# Tuning a minibinder against arsenate reductase

The target is arsenate reductase, the enzyme that reduces arsenate to arsenite. The site in question is made of loops and neighboring helices, and it is rich in lysine and arginine.

Target sequence: MTDFPVTIFHNPKCGTSRNTLAIIEAAGYAPTVVEYLKTGWTLEQLKDLAARTGVGARGLLRVKGTPAEELGLTDPAIADDAILAAMVEHPILVERPIVVTPKGAVLARPKERVLDVLDRQPPADAS

Starting minibinder, 87 residues: MSRRRRRRKRRLLRRYRRLRRIVRREYRLLRRRGVSRETIEDLIDMVRDSYDDLEDDDVNDSELNDFEEEFDSFVDMFRKLRRRRRR

Predicted complex (target, then binder):
């Protein structure tokens, strides 16, 4: 009798992350909230998320407010594996939030993209 | 992004920058009113995080509305902290 599990990789100081969580809760879910800045990432996890979100390693790269540029990660020639390795060392480099459900994974930027991976909708005024 | 949307975004970025500066400037006053260091720093961090997100890329009108609502909530939070009494 397992419900539809929803996991959000969450930064509570990020407005988009908080708003996405609010959409998930308004739709009636009790999501697993992972504060990735505290728990960190594994390389395997990041490879999986880069693939399943469809945005790739560079699409997951958070530049503003992080050391991404100083670490040389914005250079278009740098390999995806180098970006992912840096994300393991510096969890803040991963863009947020990421939402994973049985329907798939999404980088919820803008927040409404989370609806693509939910099987219920919040009330109409939640968007 | 439309010219009107870019102007709206620039105005909002200026408001976020100003709020962060004001909260930092009033740090000692807030501490004297009994506001914890953690509370003040969390507000500063949230304002900065929102500014960085807003600055980063093209934003649609829905996102701009979200950032404006969030800014207003930060102002309300700050005003409540300023009204605290030490007693």

All structures and binding effects here come from prediction, and none has been measured.

At the start, the binder's helix 2 sets Asp42, Asp45 and Met46 against target Lys13, while its Asp49 and Asp53 pair with a cluster of target arginines (Arg62, Arg96 and Arg109). Binder Asp52 and the following loop meet target Lys64, and helix 3 reaches target Lys111 and Arg18. Each mutant is built on the current lead and compared with it, beginning with this design.

## 1. D66H

Introduce D66H and what you get is a large decline in predicted binding. Asp66, on binder helix 3, forms a salt bridge with target Lys111, whereas the histidine mutant cannot be placed reliably on the target. Histidine is bulkier and mostly neutral, so losing the charge pair is a plausible cause. The swap is dropped.

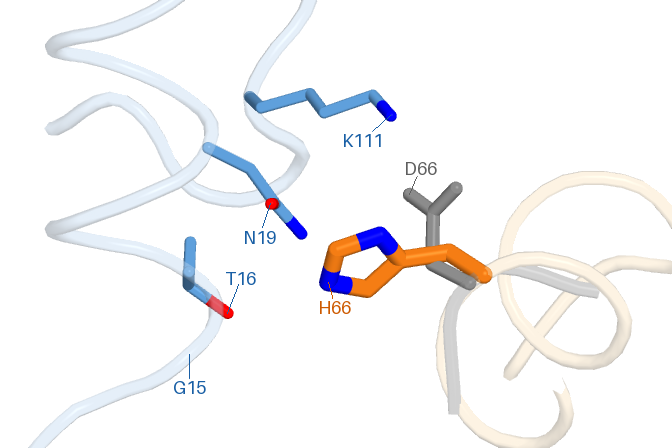
D66H overlaid on the earlier pose, with the old side chain gray, the new one orange, and target Gly15, Thr16, Asn19 and Lys111 blue. These views use one predicted model apiece and draw its polar contacts as dashes; the text goes by what most predictions agree on, which may be fewer bonds.

## 2. S62L+E63Q+E70V

What happens to predicted binding with S62L+E63Q+E70V is that it goes down sharply. All three sit on binder helix 3: Ser62 has no lasting contact, Glu63 grazes target Pro110, and Glu70 pairs with target Arg18. The mutant has no dependable binding mode and is discarded. Valine cannot replace that salt bridge, which makes E70V a suspect, but the swaps are not separated.

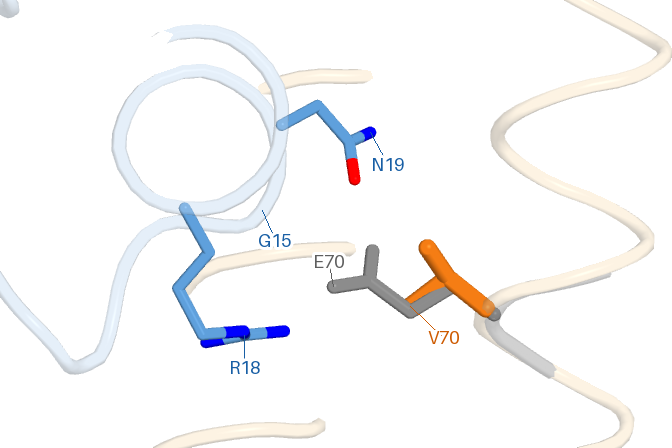
E70V overlaid on the earlier pose, near target Gly15, Arg18 and Asn19.

## 3. D42W

Mutant D42W behaves as a badly compromised binder in the prediction. Binder Asp42 forms a salt bridge from helix 2 to target Lys13, and with tryptophan there, no convincing complex emerges. A large neutral ring is probably a poor substitute for a carboxylate beside the lysine's charged tip. Asp42 stays.

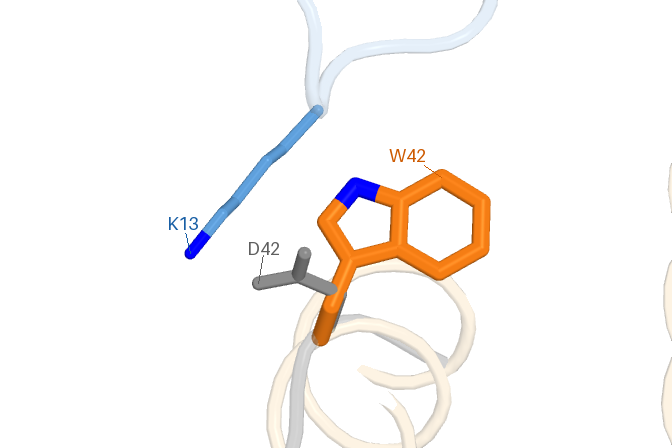
D42W superimposed on the earlier pose, beside target Lys13.

## 4. D49H

Incorporating D49H is predicted to reduce affinity greatly. Asp49, on binder helix 2, rests against target Lys13 and Cys14 and bridges target Arg62 and Arg96. The mutant's placement is too uncertain to read contacts from. Two arginines close together likely need a negative partner, which histidine cannot be, and the lead is unchanged.

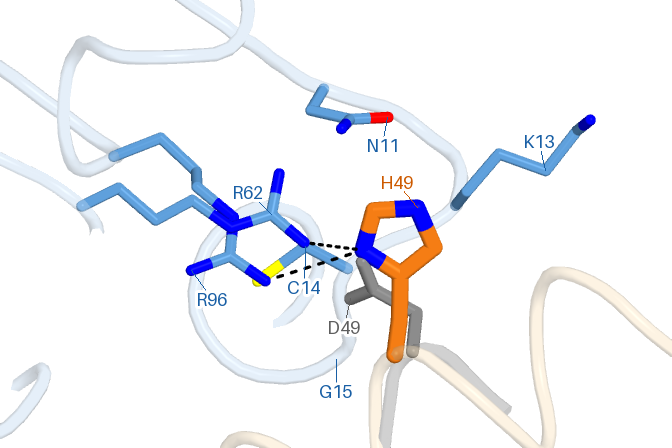
D49H among target Asn11, Lys13, Cys14, Gly15, Arg62 and Arg96.

## 5. D66E

With D66E present, the binder's hold on the target is expected to loosen a great deal. Glutamate keeps the charge that binder Asp66 offers target Lys111 and adds only one methylene, yet the mutant finds no well-defined pose. That suggests reach and geometry matter here as well as charge, though there are no new contacts to confirm it. The swap is not kept.

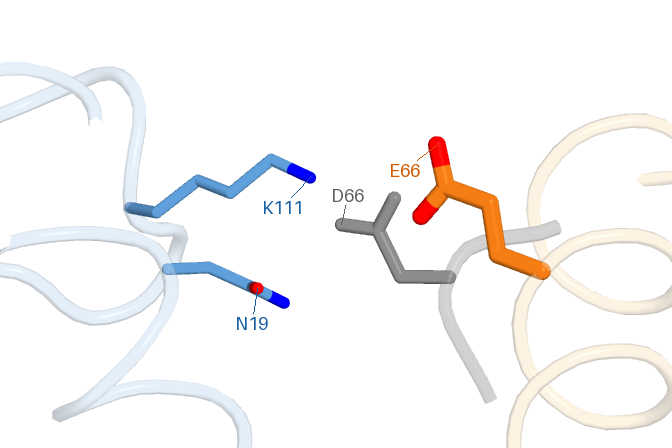
D66E beside target Asn19 and Lys111.

## 6. D49N+D56I+E70Q

Introduce D49N+D56I+E70Q and you get a steep decline in computed binding. In the lead, binder Asp49 pairs with target Arg62 and Arg96, and binder Glu70 with target Arg18. Asp56, in the binder's loop, leans on target Lys64 near target Glu95.

The mutant has no trustworthy pose and is set aside. Removing three negative charges opposite a basic surface may simply be too costly, but no single swap can be blamed.

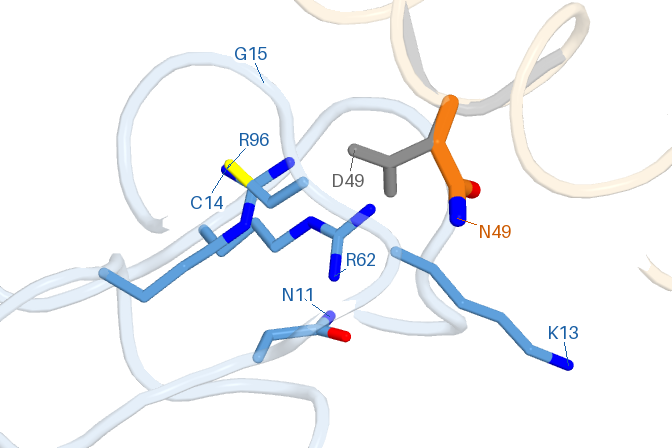
D49N overlaid on the earlier pose, with target Asn11, Lys13, Cys14, Gly15, Arg62 and Arg96.

## 7. D56R

What happens to modelled binding with D56R is that it goes up by a wide margin. Binder Asp56 touches target Lys64 but holds its negative charge close to target Glu95. Arginine gives up the lysine contact and forms a salt bridge with that glutamate.

Turning repulsion into attraction probably explains the gain, and it appears to outweigh the new proximity to positive target Arg109. Even on a mostly basic surface, it pays to check each residue's immediate neighbors. This mutant becomes the current lead.

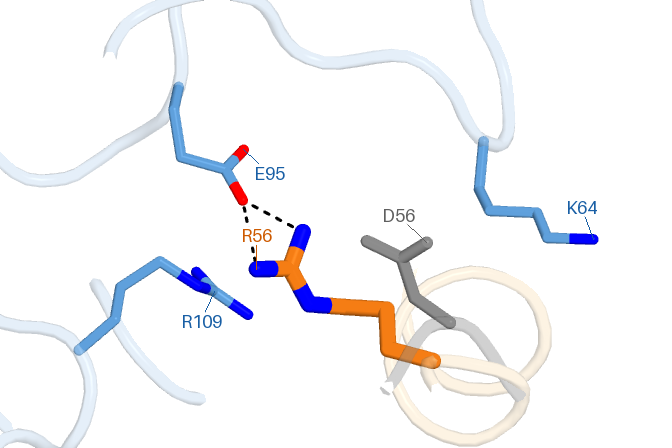
D56R with target Lys64, Glu95 and Arg109.

## 8. R5F+D49E+E55D

Mutant R5F+D49E+E55D behaves as an improved binder in the prediction. On binder helix 2, Glu49 keeps the bridges to target Arg62 and Arg96 and the packing against target Lys13. It loses contact with target Cys14 but gains a hydrogen bond to target Asn11. In the binder's loop, Glu55 only brushes target Lys64 in the lead, whereas Asp55 makes both a salt bridge and a backbone hydrogen bond with it. Position 5, on binder helix 1, has no stable contact either way.

The two acids may now have lengths better suited to their partners, though the credit cannot be divided. All three swaps join D56R in the current lead.

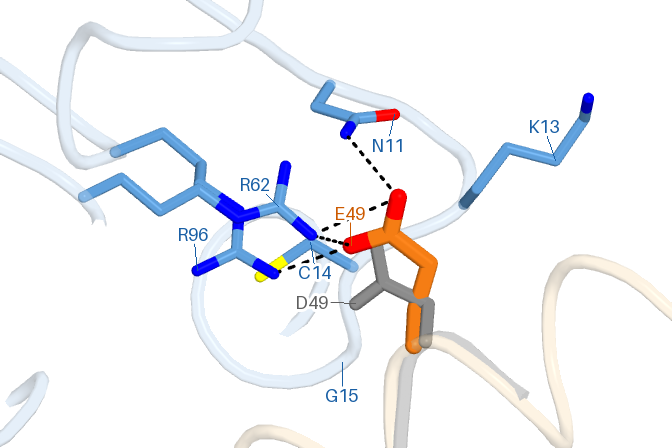
D49E among target Asn11, Lys13, Cys14, Gly15, Arg62 and Arg96.

## 9. M46D+R56K+E70Q

Incorporating M46D+R56K+E70Q is computed to reduce affinity severely. Binder position 46 trades packing against target Lys13 for a salt bridge to target Arg18 and a hydrogen bond to the backbone of target Gly15. Binder Lys56 loses arginine's bridge to target Glu95 and finds no steady partner. Binder Gln70 hydrogen-bonds to target Lys111 instead of pairing with Arg18.

The whole binder shifts. Its Glu49 and Asp53 gain contacts with target Arg109, and its Asp58 with target Arg113. Meanwhile its Asp42 and Asp45 stop packing against target Lys13, and the bond to target Asn11 disappears. The new contacts apparently do not make up for the old arrangement, and none of these swaps is kept.

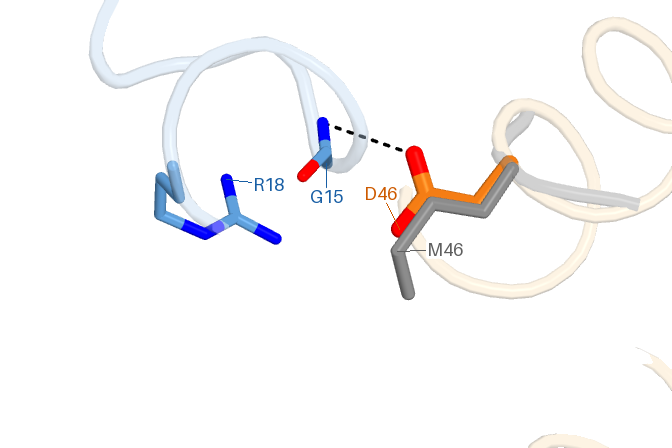
M46D near target Gly15 and Arg18, with the old binder overlaid on the new pose.

## 10. E49H

Provided E49H is present, the binder's predicted hold loosens dramatically. Binder His49 still lies against target Lys13, but the salt bridges to target Arg62 and Arg96 become hydrogen bonds, and the bond to target Asn11 is lost. Together with D49H, this suggests that polarity alone is not enough and the arginines need a negative charge. Glu49 stays.

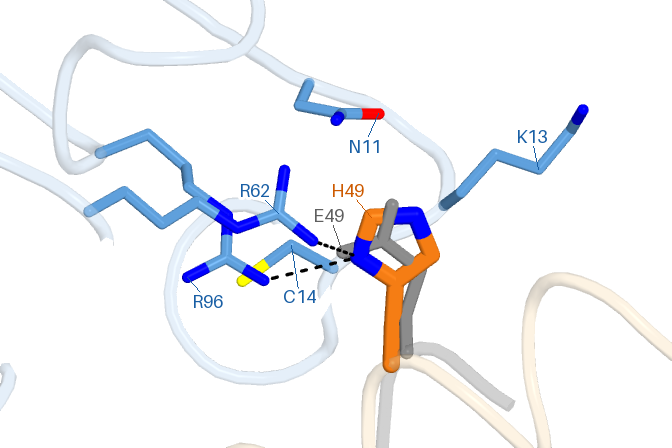
E49H with target Asn11, Lys13, Cys14, Arg62 and Arg96.

## 11. Y27F+V35A+D45E

Introduce Y27F+V35A+D45E and you get no real shift in predicted binding. Binder positions 27 (helix 1) and 35 (a loop) make no persistent contact before or after. On binder helix 2, Glu45 packs and pairs with target Lys13 just as aspartate does. Binder Glu49 loses its hydrogen bond to target Asn11, hinting that this bond is dispensable. The current lead stands.

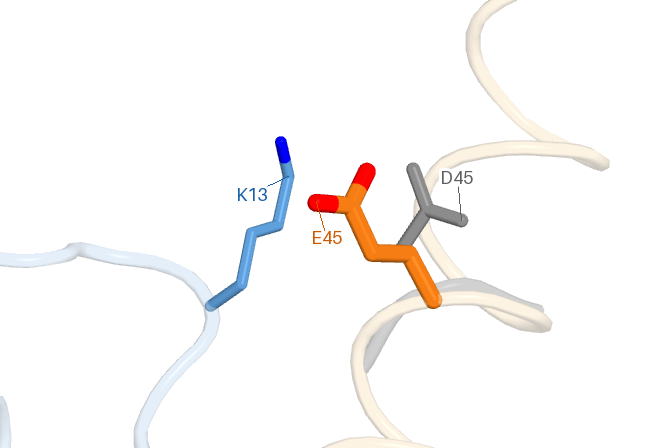
D45E beside target Lys13.

## 12. D52L

What happens to computed binding with D52L is that it stays about level. Asp52, on binder helix 2, rests against target Lys64 without a salt bridge, so leucine has no charge pair to break. It keeps that contact and adds target Gly65, while binder Glu49 again loses its bond to target Asn11. These changes may be small or may cancel, and the swap is not carried forward.

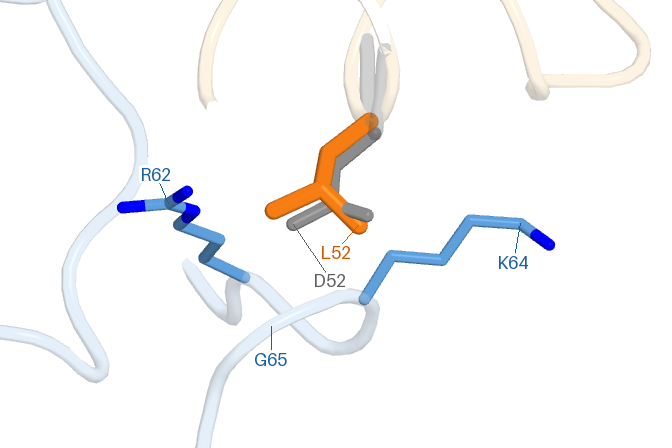
D52L near target Arg62, Lys64 and Gly65.

## 13. R15L

Mutant R15L is predicted to behave much like the current lead. Neither arginine nor leucine at this spot on binder helix 1 engages the target, which probably explains why removing a charge makes so little difference. The binder keeps Arg15.

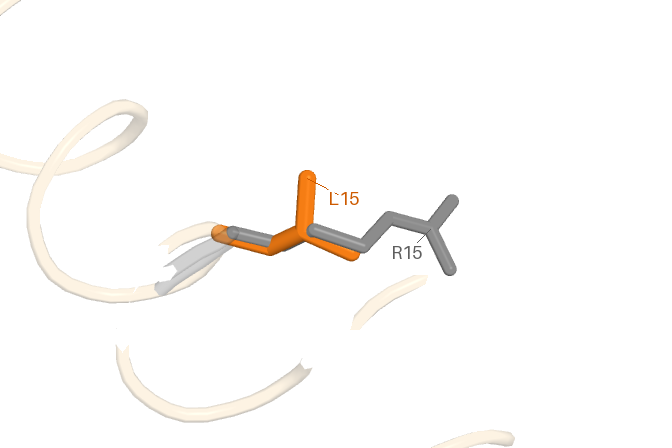
R15L, with no target residue close enough to draw.

## 14. D66G

Incorporating D66G is expected to reduce affinity. Glycine removes the salt bridge to target Lys111, and binder Glu63 comes away from target Pro110. Binder Asp55 exchanges its backbone hydrogen bond to target Lys64 for packing, and binder Asp52 picks up target Gly65. The lost bridge is a likely cause, perhaps compounded by glycine's tendency to destabilize helices. Asp66 is retained.

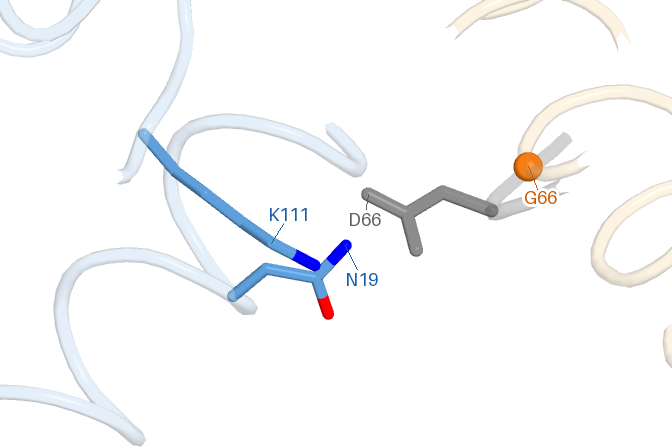
D66G beside target Asn19 and Lys111.

## 15. L29F

With L29F present, the binder's modelled grip holds about steady. Position 29, on binder helix 1, makes no consistent target contact as leucine or phenylalanine, so the larger ring presumably has nothing to add to the interface. The lead is unchanged.

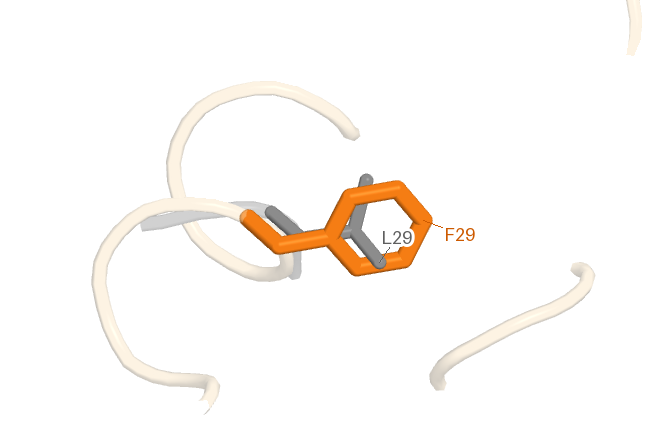
L29F, with no target residue within drawing distance.

## 16. D55E+D66E+E70Y

Introduce D55E+D66E+E70Y and what you get is a decline in predicted binding. Binder Glu55 only packs against target Lys64, losing the salt bridge and backbone hydrogen bond. Binder Glu66 still pairs with target Lys111 but comes close to negative target Glu112, which might also bear on the result for D66E alone. Binder Tyr70 gives up target Arg18, lies against target Gly15, and hydrogen-bonds to that glycine's backbone and to target Asn19.

Elsewhere, binder Asp52 gains target Gly65, and binder Arg56 is no longer near target Arg96. The lost charge pairs and new repulsion plausibly outweigh these gains, though each swap's share is unknown. The mutant is dropped.

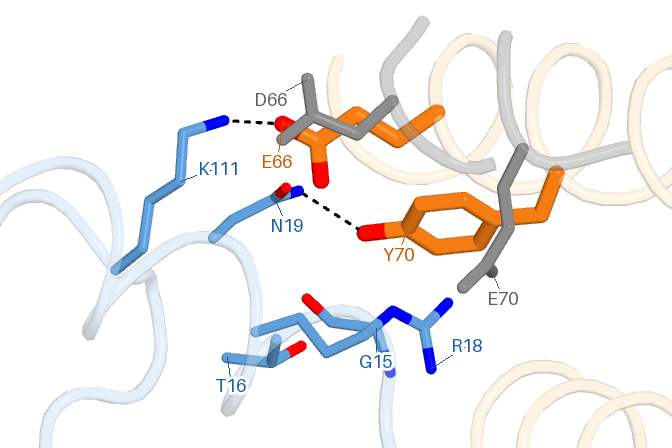
E70Y and D66E with target Gly15, Thr16, Arg18, Asn19 and Lys111.

## The final design and what this target wants

The best design overall is mutant 8, which carries R5F+D49E+E55D+D56R. It is predicted to bind far better than the start, and its interface is modelled with confidence.

Final sequence: MSRRFRRRKRRLLRRYRRLRRIVRREYRLLRRRGVSRETIEDLIDMVRESYDDLDRDDVNDSELNDFEEEFDSFVDMFRKLRRRRRR

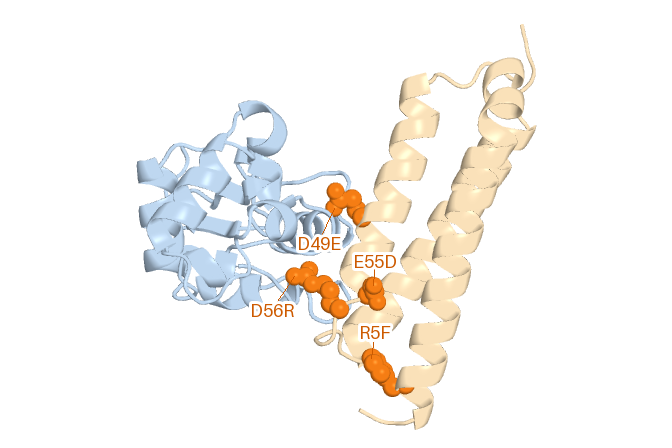
The whole final complex, with the target pale blue, the binder pale orange and side chains that differ from the start as orange spheres.

The predictions favor an acidic binder face matched to the target's basic residues. On binder helix 2, that means a carboxylate at 49 for target Arg62 and Arg96, Asp42 for target Lys13, and either acid at 45. Binder Met46 also packs against that lysine, and binder Asp53 bridges target Arg96 and Arg109, although neither is tested alone. On helix 3, the predictions favor aspartate specifically at 66, facing target Lys111. Binder Glu70 seems worth keeping for target Arg18, as does binder Asp55 for target Lys64, though both judgments rest on combined swaps.

The exception to the acidic pattern is binder position 56, where an arginine facing target Glu95 gives the one large predicted gain traceable to a single swap.

The predictions argue against histidine at binder position 49, tryptophan at 42, histidine, glutamate or glycine at 66, and removing several interface acids at once. Leucine at 52 and the tested swaps away from the interface appear tolerated, with no clear benefit of their own.